Side-chain swaps in a nanobody against bacterial chorismate mutase

The target was a bacterial chorismate mutase: MVRGIRGAIDTPENTEKAILDSSEKLLRKMLELNQIETEAIAAIFFSLTPDLNATFPAKAARRMGLINVPLLHMQEIAVPEMMQRVIRILILANLNSDQRDIRHVYLENARQLRPDIAWEEEK

The starting binder was this nanobody, numbered sequentially rather than by an antibody scheme: QVQLVESGGGLVQPRGSLRLSCAASGFTSEILSMSWYRQAPGKEREMVSTINIIDGSTNYSDSVKGRFTISRDNAKNTVYLHMNSLKPEDTAVYYCNALAKRGLPWGQGTQVTVSS

A model of the two together, with the target as the first chain:
């Protein structure tokens, strides 16, 4: 059964290194928390706010070794009050989990985007 | 399944050097990349370095770039972390992690302590 996993992170600056490091950090956390096997991934979608254009975040997935996973980029809708320098990831994967049991990942300042659904690690 | 075992941790003086090893066993042909993470007391686990097993490319966190080198020995299914110019801030438990086709296994960790 196909499930969607949401993630977001903001980056400290519009540079290739910051975009790739932030994208990898977010993607690894999404895979780990949901126990996603790479063979189960149907596609990974990245969106960037308009102020992030130094590189393609999909390069982070490739440097991790995800060479057979379809990857696509999108630009976020430029709403005037939107949070700056945000990378969002949507993973479509074959999982048996119910929609409400999916652990959505919001890191750094992006935690404030979806406090209603963001997974929080307990002590 | 892929199993990971770290070794080589210990007590070292500032500016000293240490080599960590991560030996992989089991279904090692499924491994896509291997990474070193570390966790200091009271802090979140953080990425240190990653090596892509397919093309050999490497990546480092800013805090270790220029001081640490990740490498691998394909014949032994082992990844190394060569740590130079060690600082007290490098004190942590170091963990090996793999991204595999099936799973994201972690090793048990090895303690690195840089004396102050």
């Amino acid at each position: 059964m196909v499930r969607g996993i949401r993630g977001a992170i903001d980056t400290p600056e519009n540079t290739e290194k910051a975009i790739l490091d932030s994208s990898e950090k977010l993607l690894r956390k999404m895979l780990e928390l949901n126990q996603i096997e790479t063979e189960a991934i149907a596609a990974i979608f990245f969106s960037l706010t308009p102020d992030l254009n130094a590189t393609f975040p999909a390069k982070a997935a490739r440097r991790m070794g995800l060479i057979n996973v379809p990857l696509l980029h999108m630009q976020e809708i430029a709403v005037p009050e939107m949070m700056q320098r945000v990378i969002r990831i949507l993973i479509l994967a074959n999982l048996n989990s119910d929609q409400r049991d999916i652990r959505h990942v919001y890191l750094e300042n992006a935690r404030q985007l979806r406090p209603d659904i963001a997974w929080e690690e307990e002590k | 399944q892929v199993q990971l075992v770290e070794s080589g941790g210990g007590l070292v003086q500032p500016r000293g050097s240490l080599r960590l090893s991560c030996a992989a066993s089991g279904f090692t042909s499924e491994i896509l990349s291997m990474s070193w993470y570390r966790q200091a007391p009271g802090k979140e686990r953080e990425m240190v370095s990653t090596i892509n097993i397919i093309d050999g490319s490497t990546n480092y966190s800013d805090s270790v770039k220029g001081r640490f080198t990740i490498s691998r020995d394909n014949a032994k299914n082992t990844v190394y972390l060569h740590m130079n110019s060690l600082k007290p801030e490098d004190t942590a438990v170091y963990y090996c992690n793999a991204l595999a086709k099936r799973g994201l296994p972690w090793g048990q960790g090895t303690q690195v302590t840089v004396s102050s």

All structures and binding effects here are computed estimates that experiments would have to confirm.

The first mutant combined two swaps in the binder, I to R at position 54 in CDR2 and A to T at position 100 in CDR3. I54 had rested against the target's I67, while A100 only grazed the target's T38. Predicted binding was stronger, and this mutant became the reference for comparison. R54 still lay against I67, as arginine's long hydrocarbon stem allows, and T100 remained marginal. The contacts did not explain the gain or show which swap supplied it.

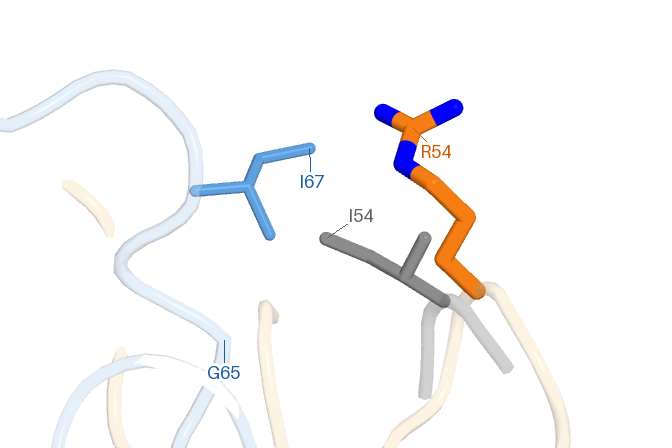
I to R at position 54 near target G65 and I67, with the old side chain gray, the new one orange and target residues blue. Dashes in these pictures mark polar contacts in a single prediction; the text goes by what most predictions agree on, which may be fewer bonds.

Next came T to N at position 100, where the threonine just brushed the target's T38. The mutant scored below the reference, so T100 stayed. Asparagine made equally little contact, and the binder's L32 even regained a contact with T38. The cause may have lain in the shape of the loop, but the contacts did not reveal it.

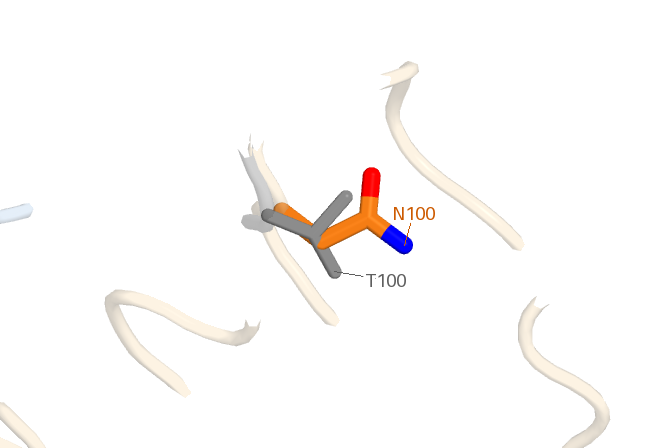
T to N at position 100, with no target residue close enough to be drawn.

Two CDR3 swaps followed, R to K at position 102 and L to M at position 104. R102 had leaned on the target's E37, and L104 on its helical residues R28, L31 and E32. The pair was predicted to be beneficial and became the reference. K102 hardly reached E37, while M104 kept the leucine's partners. Elsewhere, hydrogen bonding to target R28 passed from the binder's Y37 and N97 to its S33, and binder N59 engaged target D21 and R63. Flexible methionine may have let the surfaces settle differently, though neither swap was isolated.

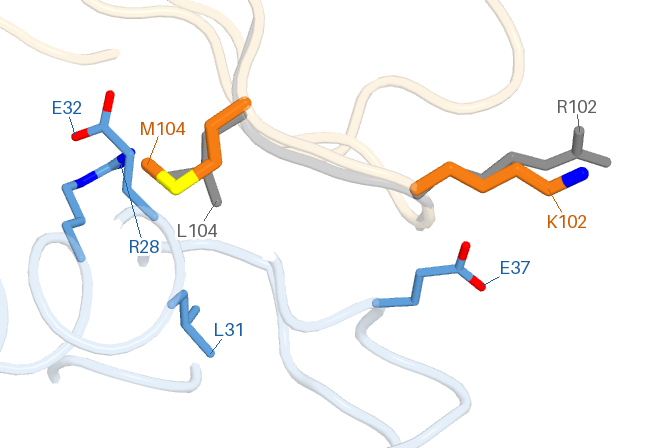
L to M at position 104 and R to K at position 102, with target R28, L31, E32 and E37.

Another CDR3 mutant carried N to F at position 97 and K to E at position 102. The old residues lay at the fringes of target R28 and E37, respectively. The combination was predicted to be severely damaging, and no reliable bound arrangement emerged. A bulky ring beside R28 or a negative charge near E37 could each have been responsible.

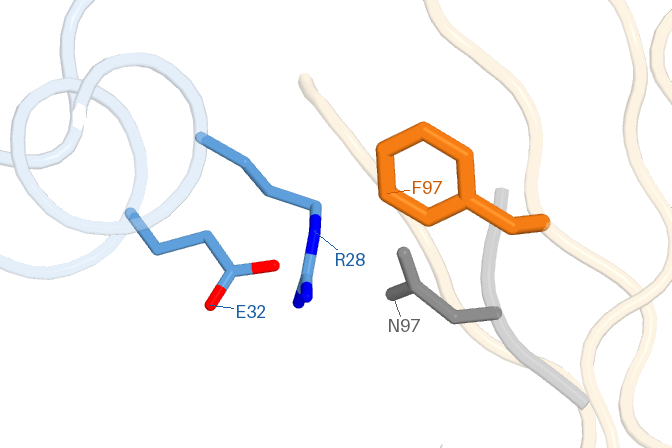
N to F at position 97, with target R28 and E32.

In CDR1, S to F at position 33 replaced a serine that touched the target's M64 and hydrogen-bonded to its backbone and to R28. The modelled interaction got much weaker. The binder shifted, with F33 lying against target G65 and I67, and binder N52 lost its hydrogen bond to the backbone of target R63. The ring could not replace serine's hydrogen bonds and probably fitted the site poorly.

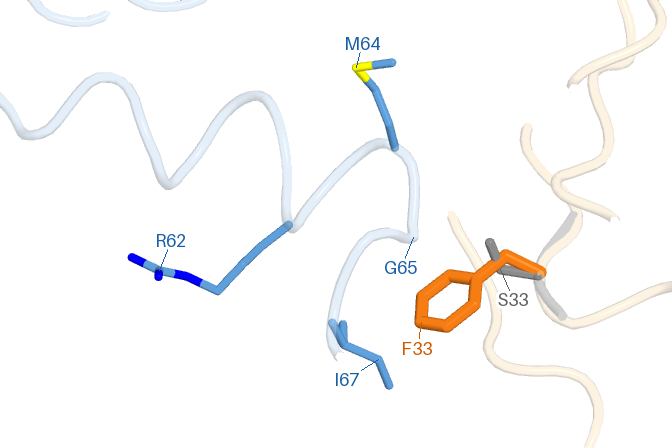
S to F at position 33, the old binder laid onto the new pose, with target R62, M64, G65 and I67.

S to V at position 33 was then paired with K to R at position 101 in CDR3. Besides the serine's bonds to target R28 and M64, this involved a lysine whose backbone bonded to that of target T38. The mutant scored far below the reference and could not be placed on the target with confidence. Arginine can in principle make the same backbone bond, so the missing hydroxyl was the likelier, though unproven, cause.

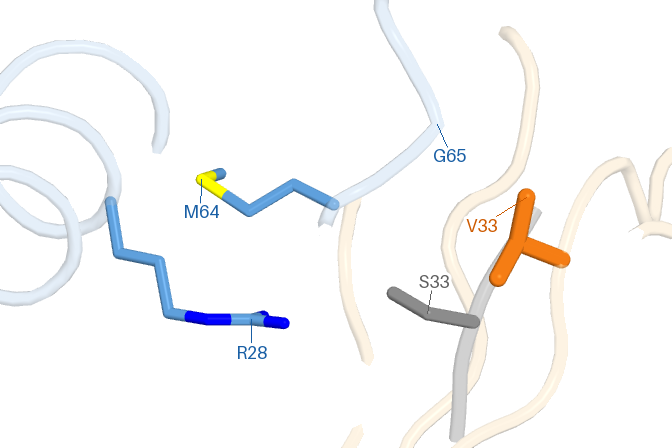
S to V at position 33, with target R28, M64 and G65.

The swap of L to Y at position 99 altered a CDR3 leucine that nestled against the target's M64. Predicted binding was far weaker, with no dependable model of the complex. Leucine and methionine make a natural nonpolar pair, and the larger, rigid tyrosine with its polar tip probably did not fit the same space.

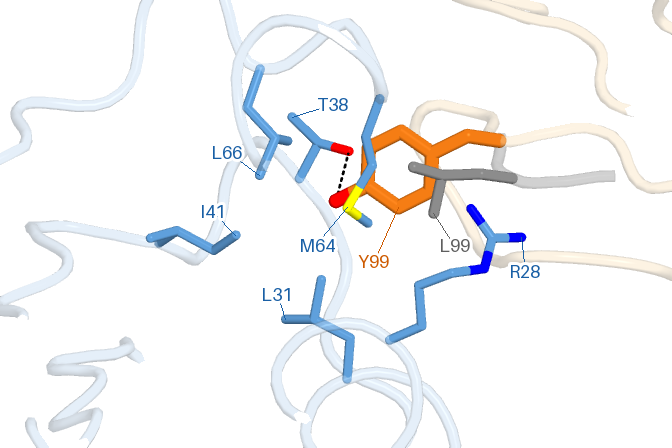
L to Y at position 99, with target R28, L31, T38, I41, M64 and L66.

The following mutant joined N to E at position 59 in CDR2 with L to V at position 99. N59 had hydrogen-bonded to target D21 and lain along R63, while L99 met M64. Together the swaps were predicted to be strongly deleterious. E59 kept R63 but lost D21, V99 still touched M64, and the binder's S33, N52 and R54 each lost a contact. An acid cannot normally donate a hydrogen bond to aspartate, and valine has less reach than leucine, so both may have contributed.

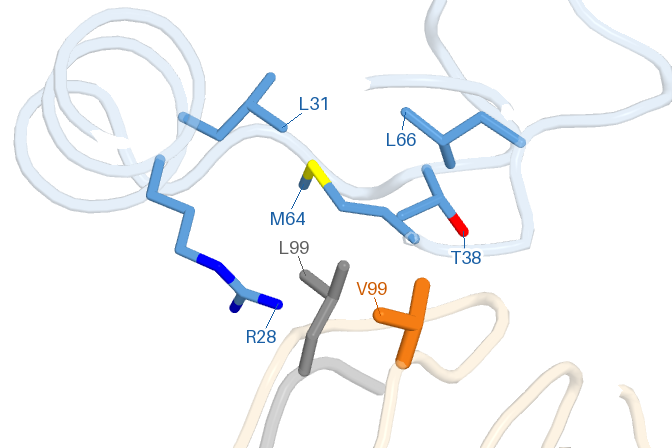
L to V at position 99, with target R28, L31, T38, M64 and L66.

S to A at position 33 removed just the hydroxyl that bonded to target R28 and the M64 backbone. The modelled interaction became much weaker. The binder moved, A33 only skimmed target M64 and G65, and the binder's L32, N52 and R54 lost their holds on target G65, R63 and I67. Since alanine adds no bulk, the result suggested that a polar group here helped to position the whole binder.

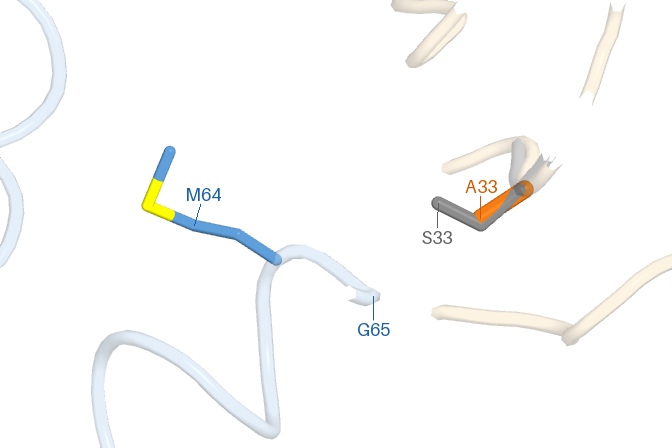
S to A at position 33, the old binder laid onto the new pose, with target M64 and G65.

N to I at position 52 in CDR2 was tried with K to S at position 101. N52 had hydrogen-bonded to the backbone of target R63, and K101 had paired backbone to backbone with target T38. This mutant fell far below the reference in predicted binding. S101 preserved the backbone pairing, whereas I52 lay against target G65 with no hydrogen bond, and the binder's S33 and N59 lost their bonds to R28 and D21. Removing the amide at position 52 seemed the more probable cause.

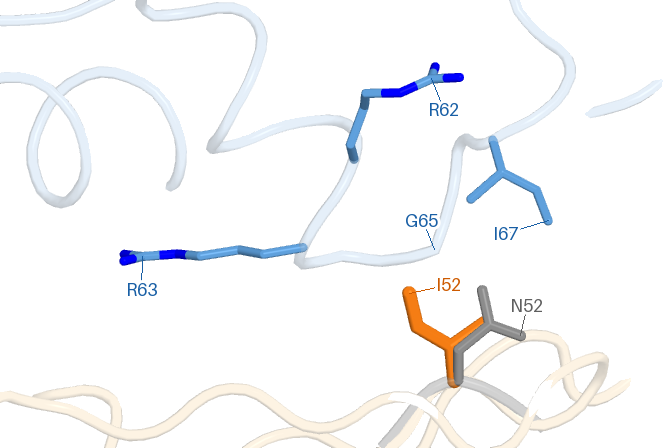
N to I at position 52, the old binder laid onto the new pose, with target R62, R63, G65 and I67.

R to N at position 54 came together with N to F at position 97. The arginine had covered target I67, and the asparagine had scarcely met target R28. The pair was predicted to be highly damaging. N54 almost lost touch with I67, F97 pressed against R28, and hydrogen bonds from the binder's S33, N52 and N59 disappeared. Both mutants containing F97 had fared badly, which suggested crowding at R28, but neither tested it alone.

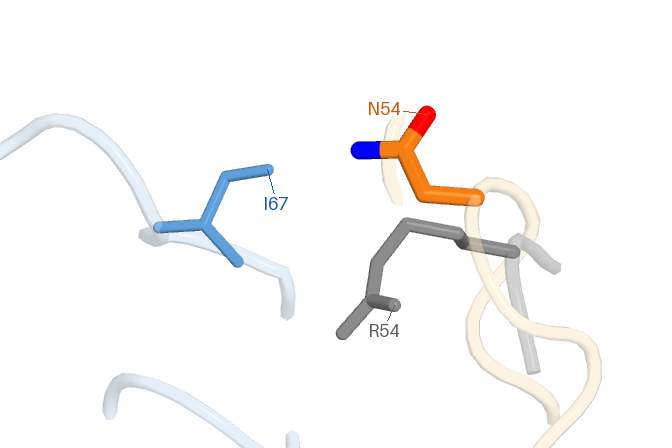
R to N at position 54, with target I67.

The next pair was L to H at position 32 in CDR1 and L to G at position 99. These leucines had rested on target G65 and M64, respectively. Predicted binding was much weaker. In a shifted pose, H32 bonded to the G65 backbone and touched I67, but G99 made little contact with M64, and the hydrogen bonds of binder S33 were gone. The histidine's new contacts probably could not offset the loss of the nonpolar side chain at position 99.

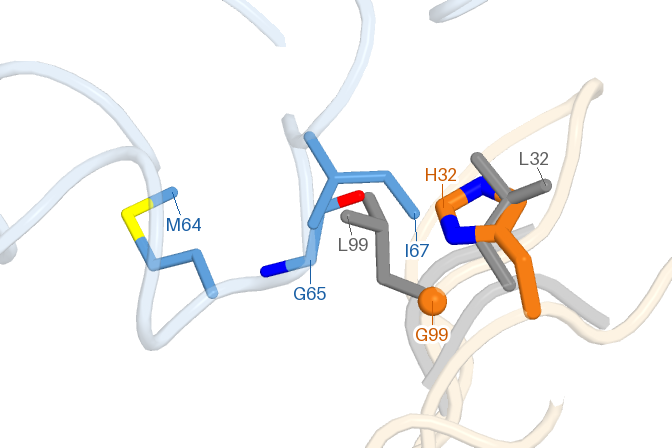
L to H at position 32 and L to G at position 99, the old binder laid onto the new pose, with target M64, G65 and I67.

S to D at position 33 put an acid in place of the serine bonded to target R28 and the M64 backbone. The swap was predicted to be neutral, and the reference was kept. D33 formed a salt bridge with R28 and still touched M64, but it lacked the backbone bond and sat near the target's negatively charged E24. The gain and the costs plausibly cancelled.

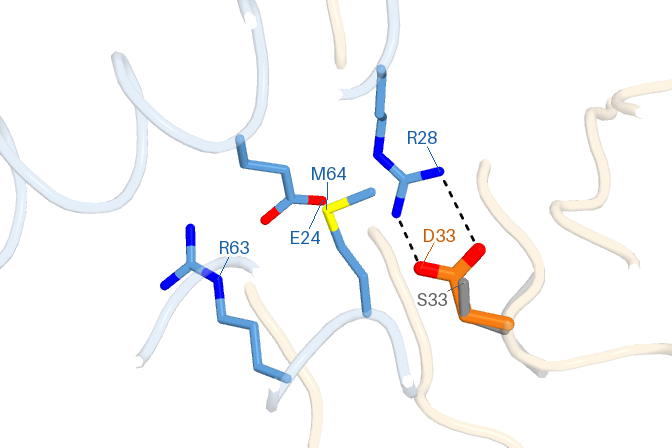
S to D at position 33, with target E24, R28, R63 and M64.

L to A at position 32 was combined with M to L at position 104. L32 had touched target G65, and M104 had spanned target R28, L31 and E32. The mutant scored below the reference. A32 still reached G65, but L104 retained only L31, and binder N59 lost its bond to target D21. This fitted the idea that methionine covered the helix better, although the smaller alanine may have shared the cost.

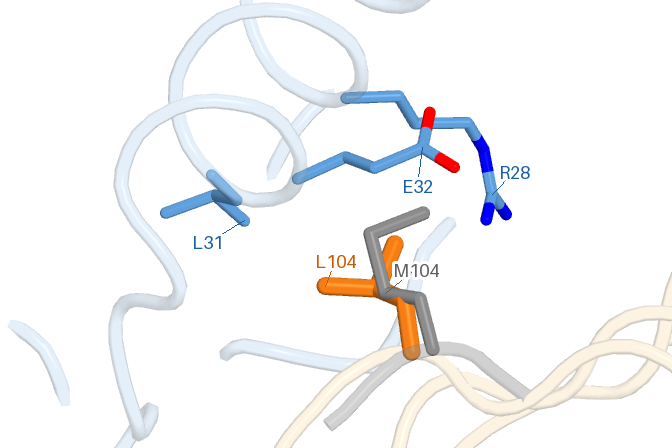
M to L at position 104, with target R28, L31 and E32.

S to G at position 33 and N to Q at position 59 changed the residues that bonded to target R28 and M64 and to target D21, respectively. The modelled interaction weakened sharply. G33 made no lasting contact, and Q59 stayed against target R63 without bonding to D21. Given the alanine result, losing the polar group at position 33 may have been enough, leaving the glutamine's effect uncertain.

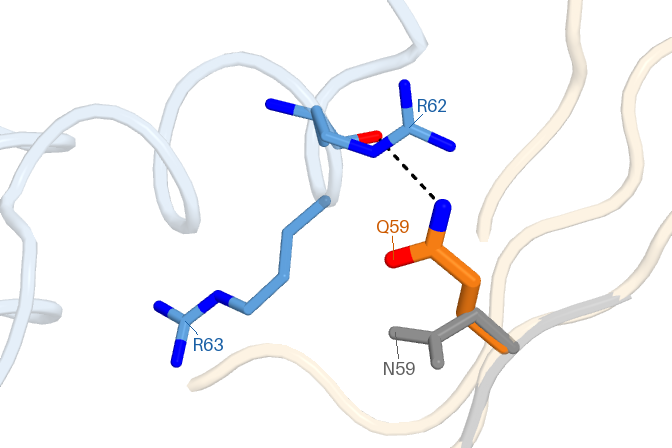
N to Q at position 59, the old binder laid onto the new pose, with target R62 and R63.

L to P at position 99 again replaced the leucine that sat against target M64. It was predicted to be very deleterious, and the complex had no convincing pose. Proline is nonpolar, but it is short, restricts the backbone and lacks an amide hydrogen, so it probably both withdrew from M64 and distorted CDR3.

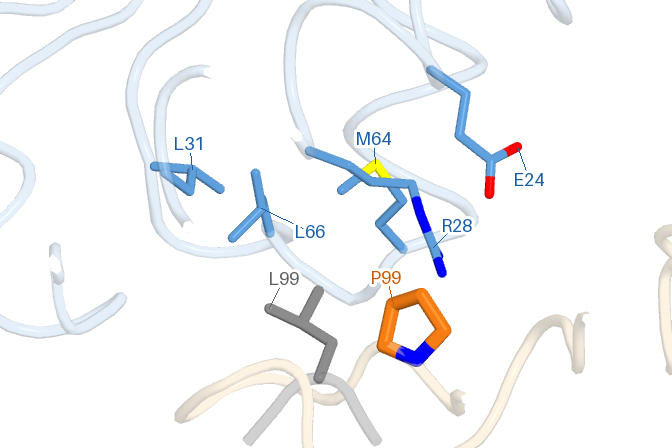
L to P at position 99, with target E24, R28, L31, M64 and L66.

S to Q at position 33 set a longer amide where serine had bonded to target R28 and the M64 backbone. Predicted binding was stronger, and the mutant became the reference. Q33 hydrogen-bonded to target E24 while still touching M64. The binder's Y37 took over R28 and its N59 gained a bond to target K17, although binder D62 lost its salt bridge to K17 and M104 left L31. Glutamine probably suited the site because it could reach E24 and donate a hydrogen bond, where aspartate had brought a like charge.

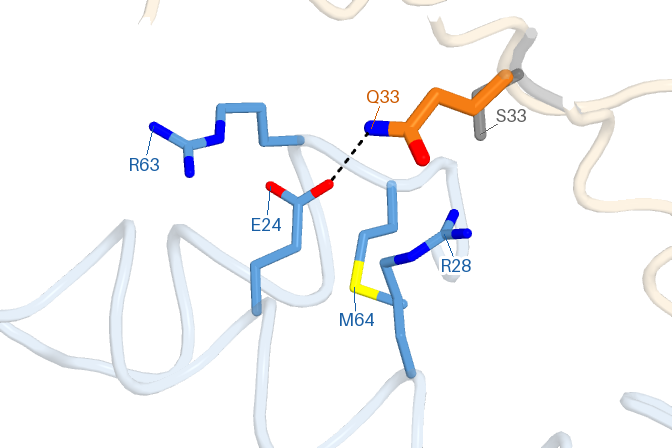
S to Q at position 33, with target E24, R28, R63 and M64.

T to P at position 50 in CDR2 was paired with T to N at position 100. The threonines had only light contact with target E24 and T38, respectively. The mutant scored below the reference. Both new residues stayed peripheral, binder K102 gained a salt bridge to target E37, and binder N59 slipped off target R63. N100 alone had been unfavorable earlier, so the proline's share could not be judged.

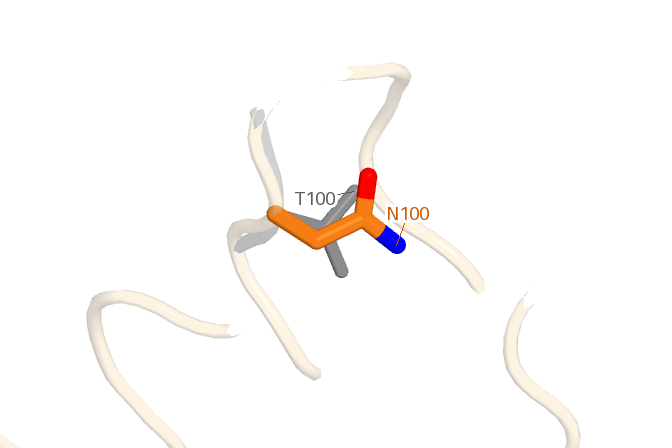
T to N at position 100, where no target residue lies near enough to be shown.

N to D at position 52 and N to K at position 59 gave charges to two CDR2 amides. N52 had bonded to the backbone of target R63, while N59 had bonded to target K17 and D21 and touched R63. The pair was predicted to be severely damaging. K59 formed salt bridges with target D21 and E24, but D52 lost the backbone bond, binder Q33 lost E24, and binder R54 left I67. The new ion pairs apparently did not make up for the disrupted network.

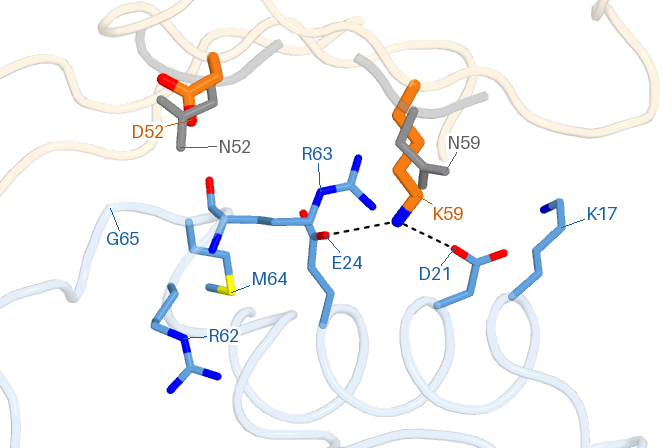
N to K at position 59 and N to D at position 52, with target K17, D21, E24, R62, R63, M64 and G65.

The best design overall was the mutant that introduced Q33, which also carried R54, T100, K102 and M104. It scored far above the starting nanobody, and its interface was predicted with confidence.

Its sequence was: QVQLVESGGGLVQPRGSLRLSCAASGFTSEILQMSWYRQAPGKEREMVSTINIRDGSTNYSDSVKGRFTISRDNAKNTVYLHMNSLKPEDTAVYYCNALTKKGMPWGQGTQVTVSS

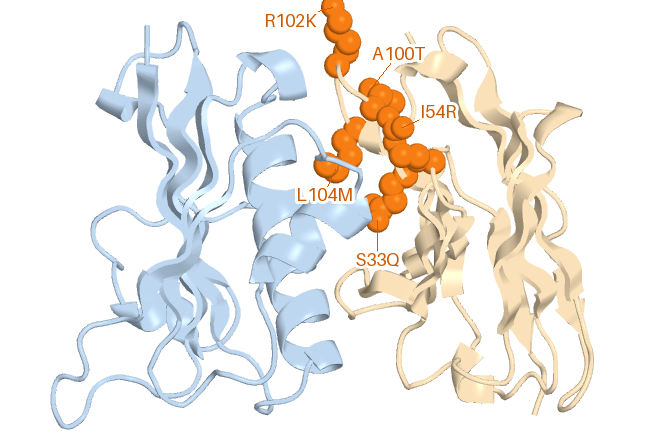
The whole final complex, with the target pale blue, the binder pale orange and the side chains that differ from the start as orange spheres.

The predictions favored a binder that met the target's charged helical face with neutral polar groups and its M64 region with well-fitted nonpolar ones. The clearest preferences were at binder positions 33 and 99. Position 33 needed a polar side chain, best of all a glutamine reaching target E24, with serine and aspartate behind it. Position 99 favored leucine against M64, and every mutant that replaced it did much worse in the models.

Paired swaps gave less certain support for the binder's N52 at the target's R63 backbone, N59 at K17 and D21, a long side chain at position 54 over I67, and M104 across R28 and E32. Threonine was preferred to asparagine at position 100, for no evident reason. The binder's Y37 and N97 at R28, W106 at E32, L32 at G65, and the backbones of Y60 and K101 at K17 and T38 completed the modelled interface.

The predictions argued against nonpolar residues or glycine at position 33, against tyrosine or proline at position 99 and, more tentatively, against phenylalanine at position 97 or replacing the amides at positions 52 and 59. They gave no reliable reward for an added salt bridge, favoring instead designs that kept the surrounding hydrogen bonds and packing together.